# Tuning a minibinder against a bacterial cyclophilin-like protein

The target is a bacterial cyclophilin-like domain-containing protein.

Target sequence: MAKSLKLIINDEHFTALLNDNRTVEDLLKMLPMELTLRRYAQHEYYSSLPKKPSIKSVPMTSDAYAGGLYYYDGWSAFTVLFDDAQIAPYEVVHLGDVNEEIISTLAASGDTVKVILEALDI

Starting minibinder sequence: DEERARARDIIEGQHEQLRDLFMKNPKNAKNPKLLKLQKFNEKVVGDHDASLEEYEELIAAFEAVMAEL

Here is the predicted structure of the unmutated complex.
Amino acid sequence: MAKSLKLIINDEHFTALLNDNRTVEDLLKMLPMELTLRRYAQHEYYSSLPKKPSIKSVPMTSDAYAGGLYYYDGWSAFTVLFDDAQIAPYEVVHLGDVNEEIISTLAASGDTVKVILEALDI
Amino acid sequence: DEERARARDIIEGQHEQLRDLFMKNPKNAKNPKLLKLQKFNEKVVGDHDASLEEYEELIAAFEAVMAEL
């Protein structure tokens, strides 16, 4: 069953297609929620989740790409990339990918961004 | 409460400084002191029941490692 996520930023709506893994399943159980994401460097926004989703037996990567959604277990962090990044030695779960329109929106944003996350069944 | 929140803010800043070091020089991703510090950071932050003493221990370890660089 395909899983989707809606991200709402400043009344703009973005849709992400989510991967099929345990981390995504646990994330969806926390929705809806509002996060205040903090900008780090010129490639990502992140914020800690209220609970730790499971990463058991879920593949990890140190290569993150613009438009991707990632989860960093070390800080329980939900992360949205707006530029490509090599983040070794850190490893993240790839949660899914957002419509690429989000990239220019985040690149033009300031130090923080409020995002509303809602589950969206397809 | 307030002391834990302040310590956690410091630890978040230290986390970002550590990320900066890894991005600044690829050789840092193989430095065992920095890797141990990264693991210590993850352990303390990931423990929702971590004490203020554990936060302070992490802060001190970070400062000690930075002083050697």
């Amino acid at each position: 069953m395909a899983k989707s996520l809606k991200l709402i930023i400043n009344d703009e709506h973005f849709t992400a297609l989510l991967n099929d893994n345990r981390t995504v399943e646990d994330l969806l159980k926390m929705l809806p929620m509002e996060l205040t994401l903090r900008r780090y460097a010129q490639h990502e926004y992140y914020s800690s989740l209220p609970k730790k989703p499971s990463i058991k037996s879920v593949p990890m990567t140190s290569d993150a790409y613009a438009g991707g959604l990632y989860y960093y277990d070390g800080w329980s962090a939900f992360t949205v990339l707006f530029d490509d990044a090599q983040i070794a030695p850190y490893e993240v779960v790839h949660l899914g990918d957002v419509n690429e329109e989000i990239i220019s929106t985040l690149a033009a944003s300031g130090d923080t961004v409020k995002v509303i996350l809602e589950a969206l069944d397809i | 409460d307030e002391e834990r929140a302040r310590a956690r803010d410091i630890i978040e800043g230290q986390h970002e400084q550590l990320r900066d070091l890894f991005m600044k020089n690829p050789k840092n991703a193989k430095n065992p002191k920095l890797l141990k510090l990264q693991k210590f950071n993850e352990k303390v932050v990931g423990d929702h029941d971590a004490s203020l003493e554990e936060y302070e221990e992490l802060i001190a370890a970070f400062e000690a490692v930075m002083a050697e660089l």

Every structure and binding effect described here is computed rather than measured.

## Trial 1: E12G and D20P

Together, E12G and D20P probably leave the binder holding the target far less tightly, according to the prediction. In the starting design, our first baseline, Glu12 on helix 1 hydrogen-bonds to target Tyr46 and rests against Trp75, while binder Asp20 hydrogen-bonds to target Tyr40. The variant cannot be placed reliably. Glycine and proline both tend to destabilize helices, so either could be responsible.

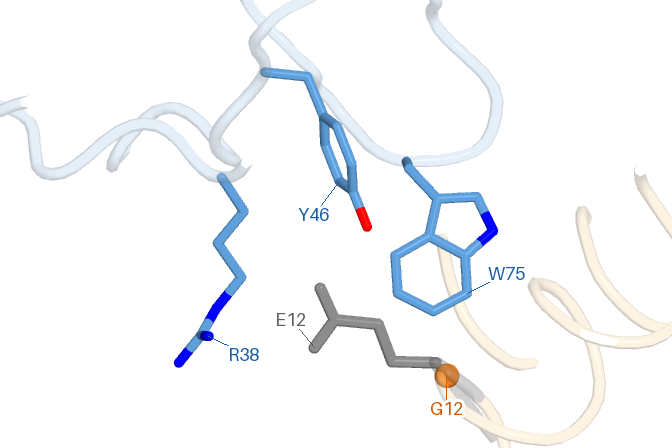
E12G laid onto the baseline pose, with the old side chain gray, the new residue orange, and target Arg38, Tyr46 and Trp75 blue. Here and below, any dashes link polar atoms that lie close in one sampled model; a bond that most other predictions lack is treated as absent in the text.

## Trial 2: I11A

Carrying I11A, the binder is predicted to bind less readily. Ile11 on helix 1 lies against target Trp75, and with alanine the binding position becomes uncertain. A lone methyl group may be too small to cover the tryptophan's broad ring.

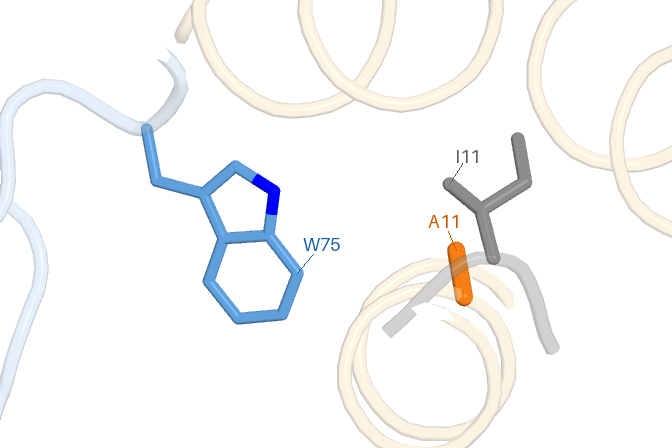
I11A beside target Trp75.

## Trial 3: I11M and L18E

With I11M and L18E, the modelled association seems to deteriorate sharply. In the baseline's helix 1, Ile11 meets target Trp75, while Leu18 only grazes target Tyr90. No dependable arrangement emerges for the variant. A charge in place of leucine might disturb the binder's own packing, but this pair alone cannot assign blame.

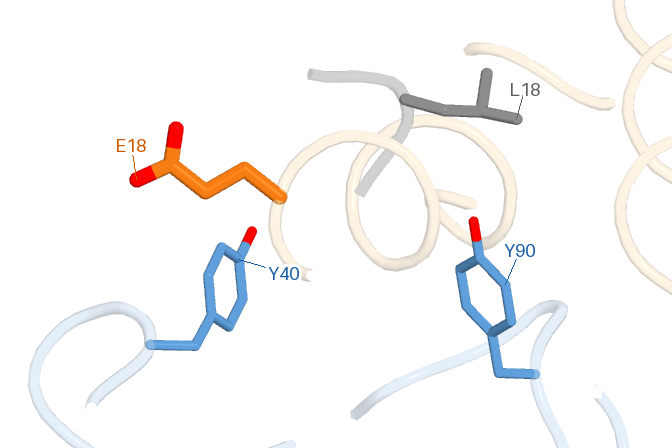
L18E laid onto the baseline pose, with target Tyr40 and Tyr90.

## Trial 4: L35V and E42S

There is reason to expect that L35V and E42S make binding weaker. On helix 3, Leu35 touches target Pro89, and Glu42 hydrogen-bonds to target Tyr72 while lying against that ring and Gly74. Both replacements are shorter and may fail to reach, though the variant's placement is too uncertain to tell.

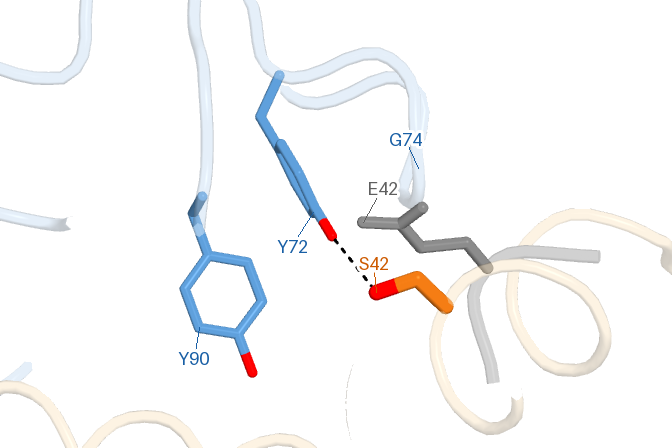
E42S near target Tyr72, Gly74 and Tyr90.

## Trial 5: F22I and M23I

In the prediction, F22I and M23I leave the binder attached about as tightly as before. On helix 1, Ile22 keeps phenylalanine's contacts with target Pro89 and Tyr90, suggesting that an aromatic ring is optional. Binder residue 23 trades target Tyr40 for Ile87 and Tyr90.

Elsewhere, binder Asp9 gains a salt bridge to target Arg38, and binder His48 a hydrogen bond to the backbone of target Leu49. The backbone hydrogen bond between binder Asp20 and target Tyr40 disappears. These changes may cancel out, and the baseline stays.

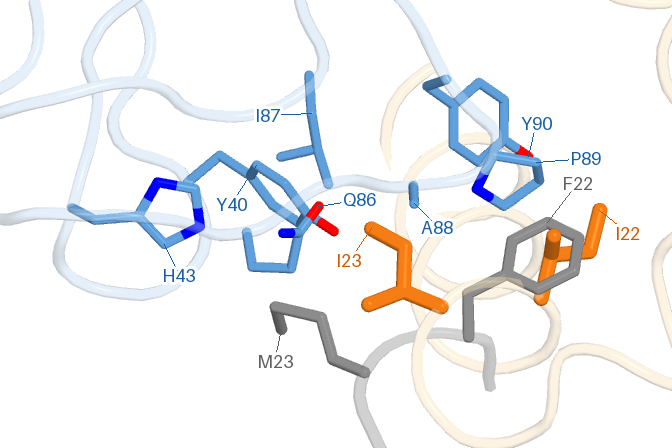
M23I and F22I among target residues including Tyr40, Ile87, Pro89 and Tyr90.

## Trial 6: E12S

Given E12S, the binder is expected to bind much as before. Serine gives up glutamate's hydrogen bond to target Tyr46, forms one to Arg38 and still touches Trp75. Binder Asn41 loses its packing against that tryptophan. One polar contact apparently substitutes for another, and the mutation is not kept.

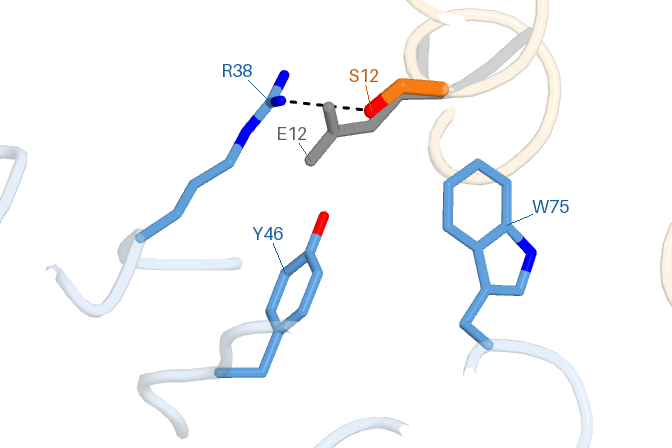
E12S with target Arg38, Tyr46 and Trp75.

## Trial 7: E42P and V45A

With E42P and V45A, the computed association appears far poorer. The pair removes the Glu42 side chain that bonds to target Tyr72 and trims binder Val45, which leans on target Trp75. No reliable complex is found. Proline may distort helix 3, although its effect is not separated from alanine's.

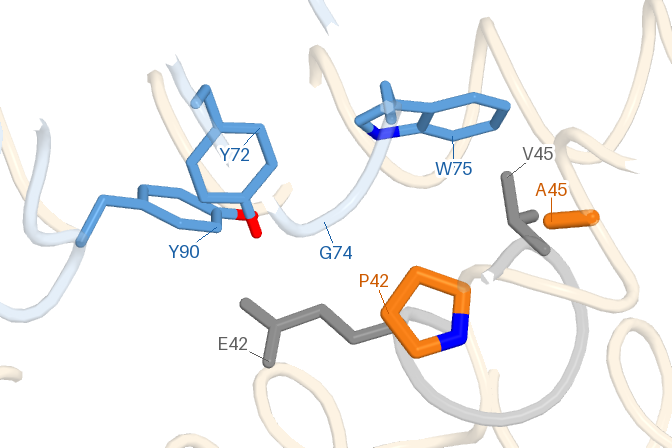
E42P and V45A near target Tyr72, Gly74, Trp75 and Tyr90.

## Trial 8: L18W and F22Y

We can expect L18W and F22Y to make binding much weaker. Binder Leu18 hardly reaches target Tyr90, whereas binder Phe22 sits against target Pro89 and Tyr90. The variant has no trustworthy placement. Tryptophan's bulk or tyrosine's added hydroxyl may fit poorly along this hydrophobic stretch of helix 1.

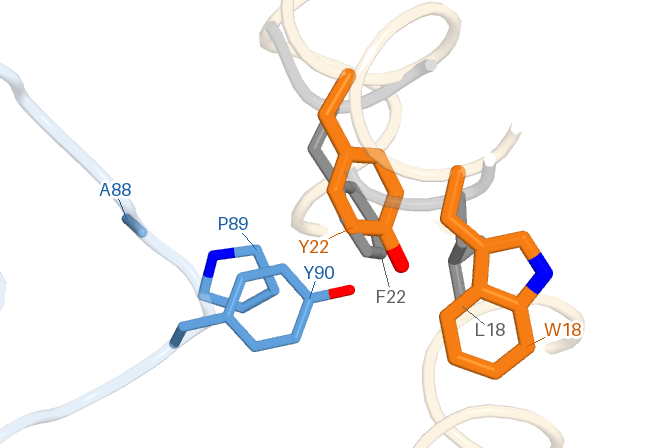
F22Y and L18W laid onto the baseline pose, with target Ala88, Pro89 and Tyr90.

## Trial 9: D20N

D20N probably leaves predicted binding about as tight as it was. Unlike aspartate, which hydrogen-bonds to target Tyr40, the neutral asparagine finds no lasting partner, and the binder shifts. Its Ile11 and Glu12 lose their packing against target Trp75, and its His15 loses a hydrogen bond to that ring.

Binder Arg8 now hydrogen-bonds to target Tyr46 and lies against Arg38, despite their like charges. The new arrangement may compensate for the losses, but it does not replace the baseline.

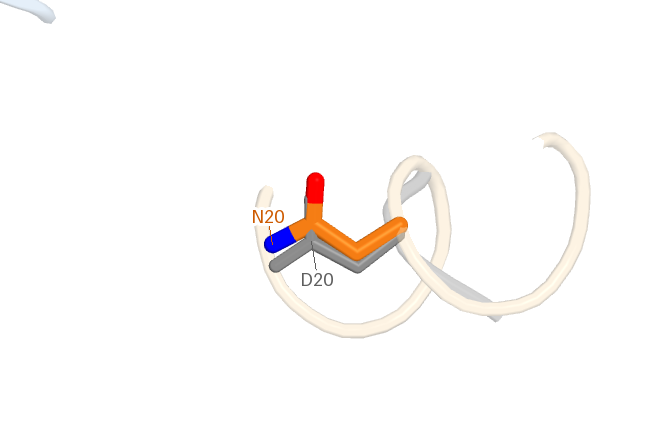
D20N with the old binder laid onto the new pose and no target residue close enough to draw.

## Trial 10: I11M

Bearing I11M alone, the binder is predicted to bind about as readily as before. Methionine only brushes target Trp75, where isoleucine sat firmly. Binder His15 and Asn41 lose their hydrogen bonds to that tryptophan, and Asn41 its packing too, so the contacts do not explain the tolerance. The baseline stays, but the result points to L18E as the likely problem in trial 3.

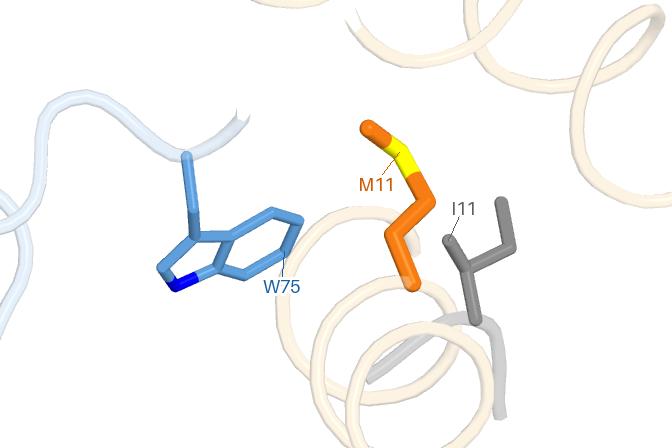
I11M beside target Trp75.

## Trial 11: Q38M

With Q38M, the modelled association seems to improve greatly. Gln38 on helix 3 touches target Tyr90, while methionine reaches both Tyr90 and Pro89. Its flexible, nonpolar side chain plausibly suits these rings better than an amide, which is costly to pull out of water. Although binder His15 loses its hydrogen bond to target Trp75, this design becomes the baseline.

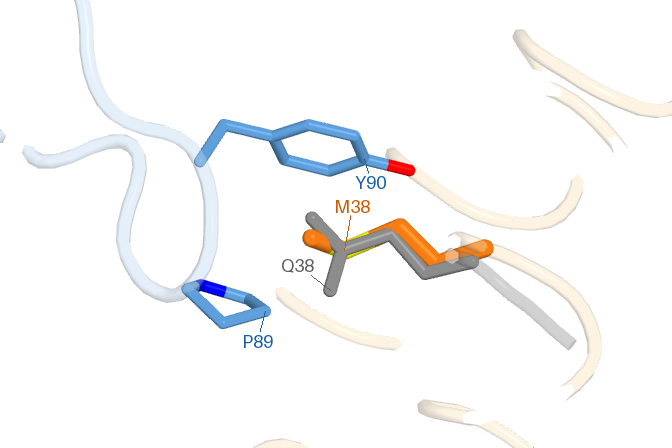
Q38M with target Pro89 and Tyr90.

## Trial 12: D20S

There is reason to expect that D20S makes binding far weaker. Serine loses aspartate's hydrogen bonds to target Tyr40 and finds no stable replacement. The binder shifts, taking its Ile11 and Glu12 off target Trp75, and Glu12 off target Arg38. Binder Arg8 again meets target Tyr46 and the like-charged Arg38.

D20N produces a similar shift without a predicted penalty, so the contacts leave the difference unexplained. Both the substitution and the baseline differ between the two trials.

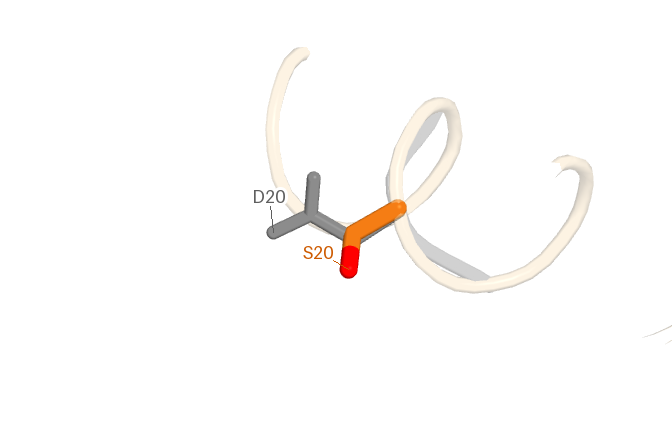
D20S with the old binder laid onto the new pose and no target residue near enough to show.

## Trial 13: E12M and M23D

By the prediction, E12M and M23D leave the binder holding on about as tightly. In the current baseline, Glu12 forms a salt bridge with target Arg38 and a hydrogen bond with Tyr46. Methionine loses both but stays against target Arg38 and Trp75. Binder Asp23 hydrogen-bonds to target Tyr40, where Met23 offers nonpolar contact. The exchanges may balance, and neither is carried forward.

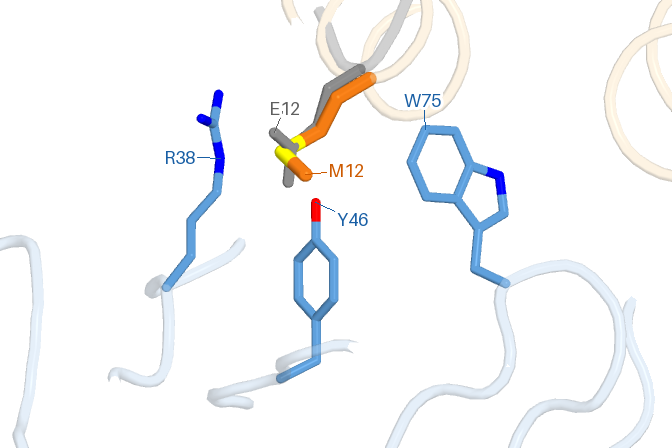
E12M with target Arg38, Tyr46 and Trp75.

## Trial 14: A29K and V45G

After A29K and V45G, the binder is predicted to bind more readily. On helix 2, Ala29 touches target Pro89, whereas the longer lysine reaches Ala88. On helix 3, glycine gives up most of valine's contact with target Trp75. Binder Asp20 also gains packing against target Tyr40.

Lysine's hydrocarbon stem may suit the target loop, but neither mutation is tested alone. Both enter the baseline.

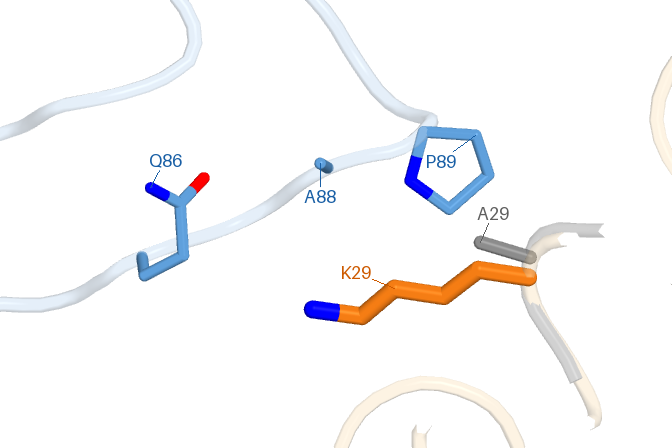
A29K near target Gln86, Ala88 and Pro89.

## Trial 15: N41Q and H48L

With N41Q and H48L, the computed association seems to improve. Asn41 on helix 3 touches and hydrogen-bonds to target Trp75, while glutamine merely skims Gly74. In the binder's loop, His48 scarcely meets target Ser48, but leucine nestles against target Lys51, Lys52 and Ser76. Lysines are charged only at their tips, so their stems can offer leucine a nonpolar surface.

The backbone of binder Gly46 gains hydrogen bonds to target Lys52 and the backbone of Gly74. Binder Arg8 reaches target Trp75, while binder Met23 leaves target His43. Both mutations join the baseline.

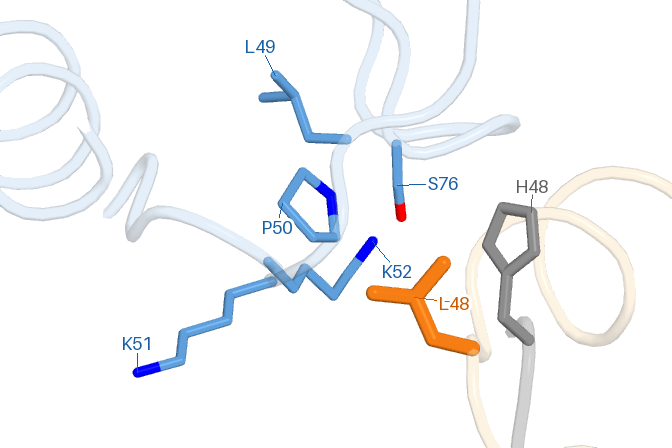
H48L with the old binder laid onto the new pose, near target Leu49, Pro50, Lys51, Lys52 and Ser76.

## Trial 16: L18Y and G46H

L18Y and G46H can be expected to make binding much weaker. Binder Leu18 has only glancing contact with target Tyr90, but Gly46 on helix 3 uses its backbone to hydrogen-bond with target Lys52, Gly74 and Ser76. The variant's position is unresolved. Histidine may obstruct that close approach, or tyrosine may upset packing around binder position 18.

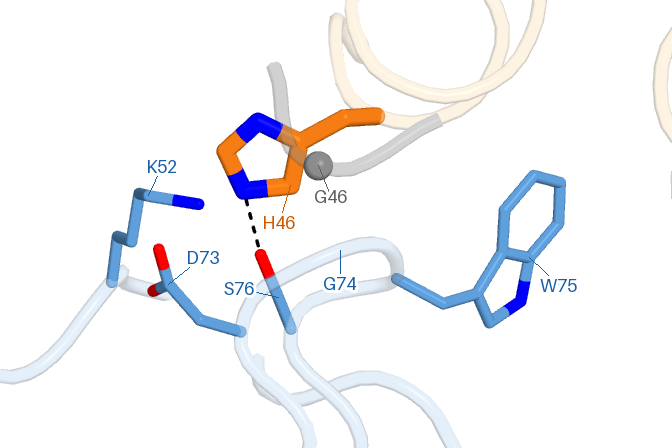
G46H with target Lys52, Asp73, Gly74, Trp75 and Ser76.

## Trial 17: L48H

The reversion L48H probably leaves the binder attached far less tightly, as modelled. Histidine abandons leucine's contacts with target Lys51, Lys52 and Ser76 and just grazes Ser48. Binder Gly46 loses its bond to target Lys52, binder Arg8 leaves target Trp75, and binder His15 moves from target Tyr72 to Tyr90.

Because Gln41 remains, this trial isolates position 48 and supports leucine as the source of the predicted gain in trial 15. Leu48 stays.

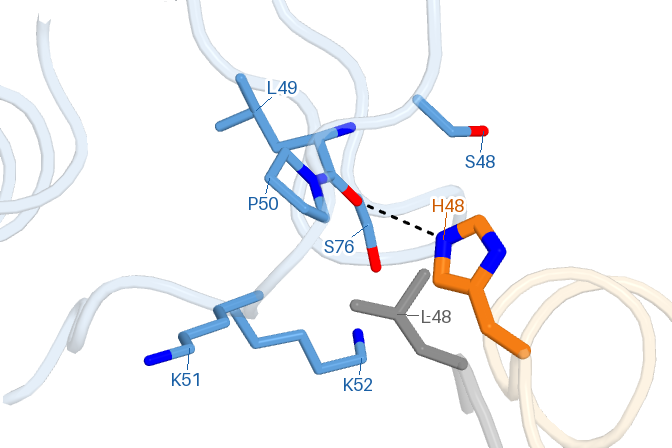
L48H among target residues including Ser48, Lys51, Lys52 and Ser76.

## The final design

The best design comes from trial 15 and carries A29K, Q38M, N41Q, V45G and H48L. It is predicted to bind far better than the starting design, and its interface is modelled with confidence.

Final sequence: DEERARARDIIEGQHEQLRDLFMKNPKNKKNPKLLKLMKFQEKVGGDLDASLEEYEELIAAFEAVMAEL

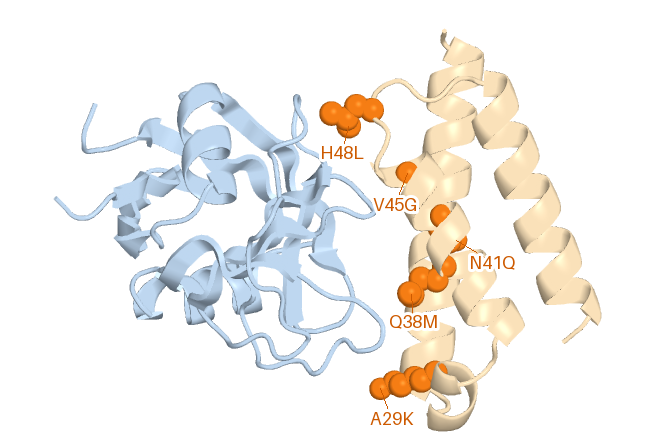
The whole final complex, with the target pale blue, the binder pale orange and side chains that differ from the start as orange spheres.

## What this target wants

The predictions most clearly favor nonpolar side chains at two binder positions: methionine at 38, against target Pro89 and Tyr90, and leucine at 48, against target Lys51, Lys52 and Ser76. Binder Phe22, Leu35 and Lys29 add cover around target Pro89, though the evidence for Lys29 is shared with Gly45. Beside target Trp75, binder position 11 fares better with isoleucine or methionine than with alanine.

The favored interface also has a polar network. Binder Glu12 and Glu16 pair with target Arg38 and Tyr46, binder Arg19 with target Glu44, binder Asp20 with target Tyr40, and binder Glu42 with target Tyr72. Position 12 tolerates other side chains, aspartate is the safer choice at 20, and positions 16 and 19 are untested. Glycine at 46 may help the binder's backbone get close enough to bond.

The predictions argue against serine at 20 and histidine at 48. Paired mutations also suggest avoiding proline in the contact helices, charged or aromatic replacements for Leu18, bulk at 46, and shortening positions 35 and 42 together.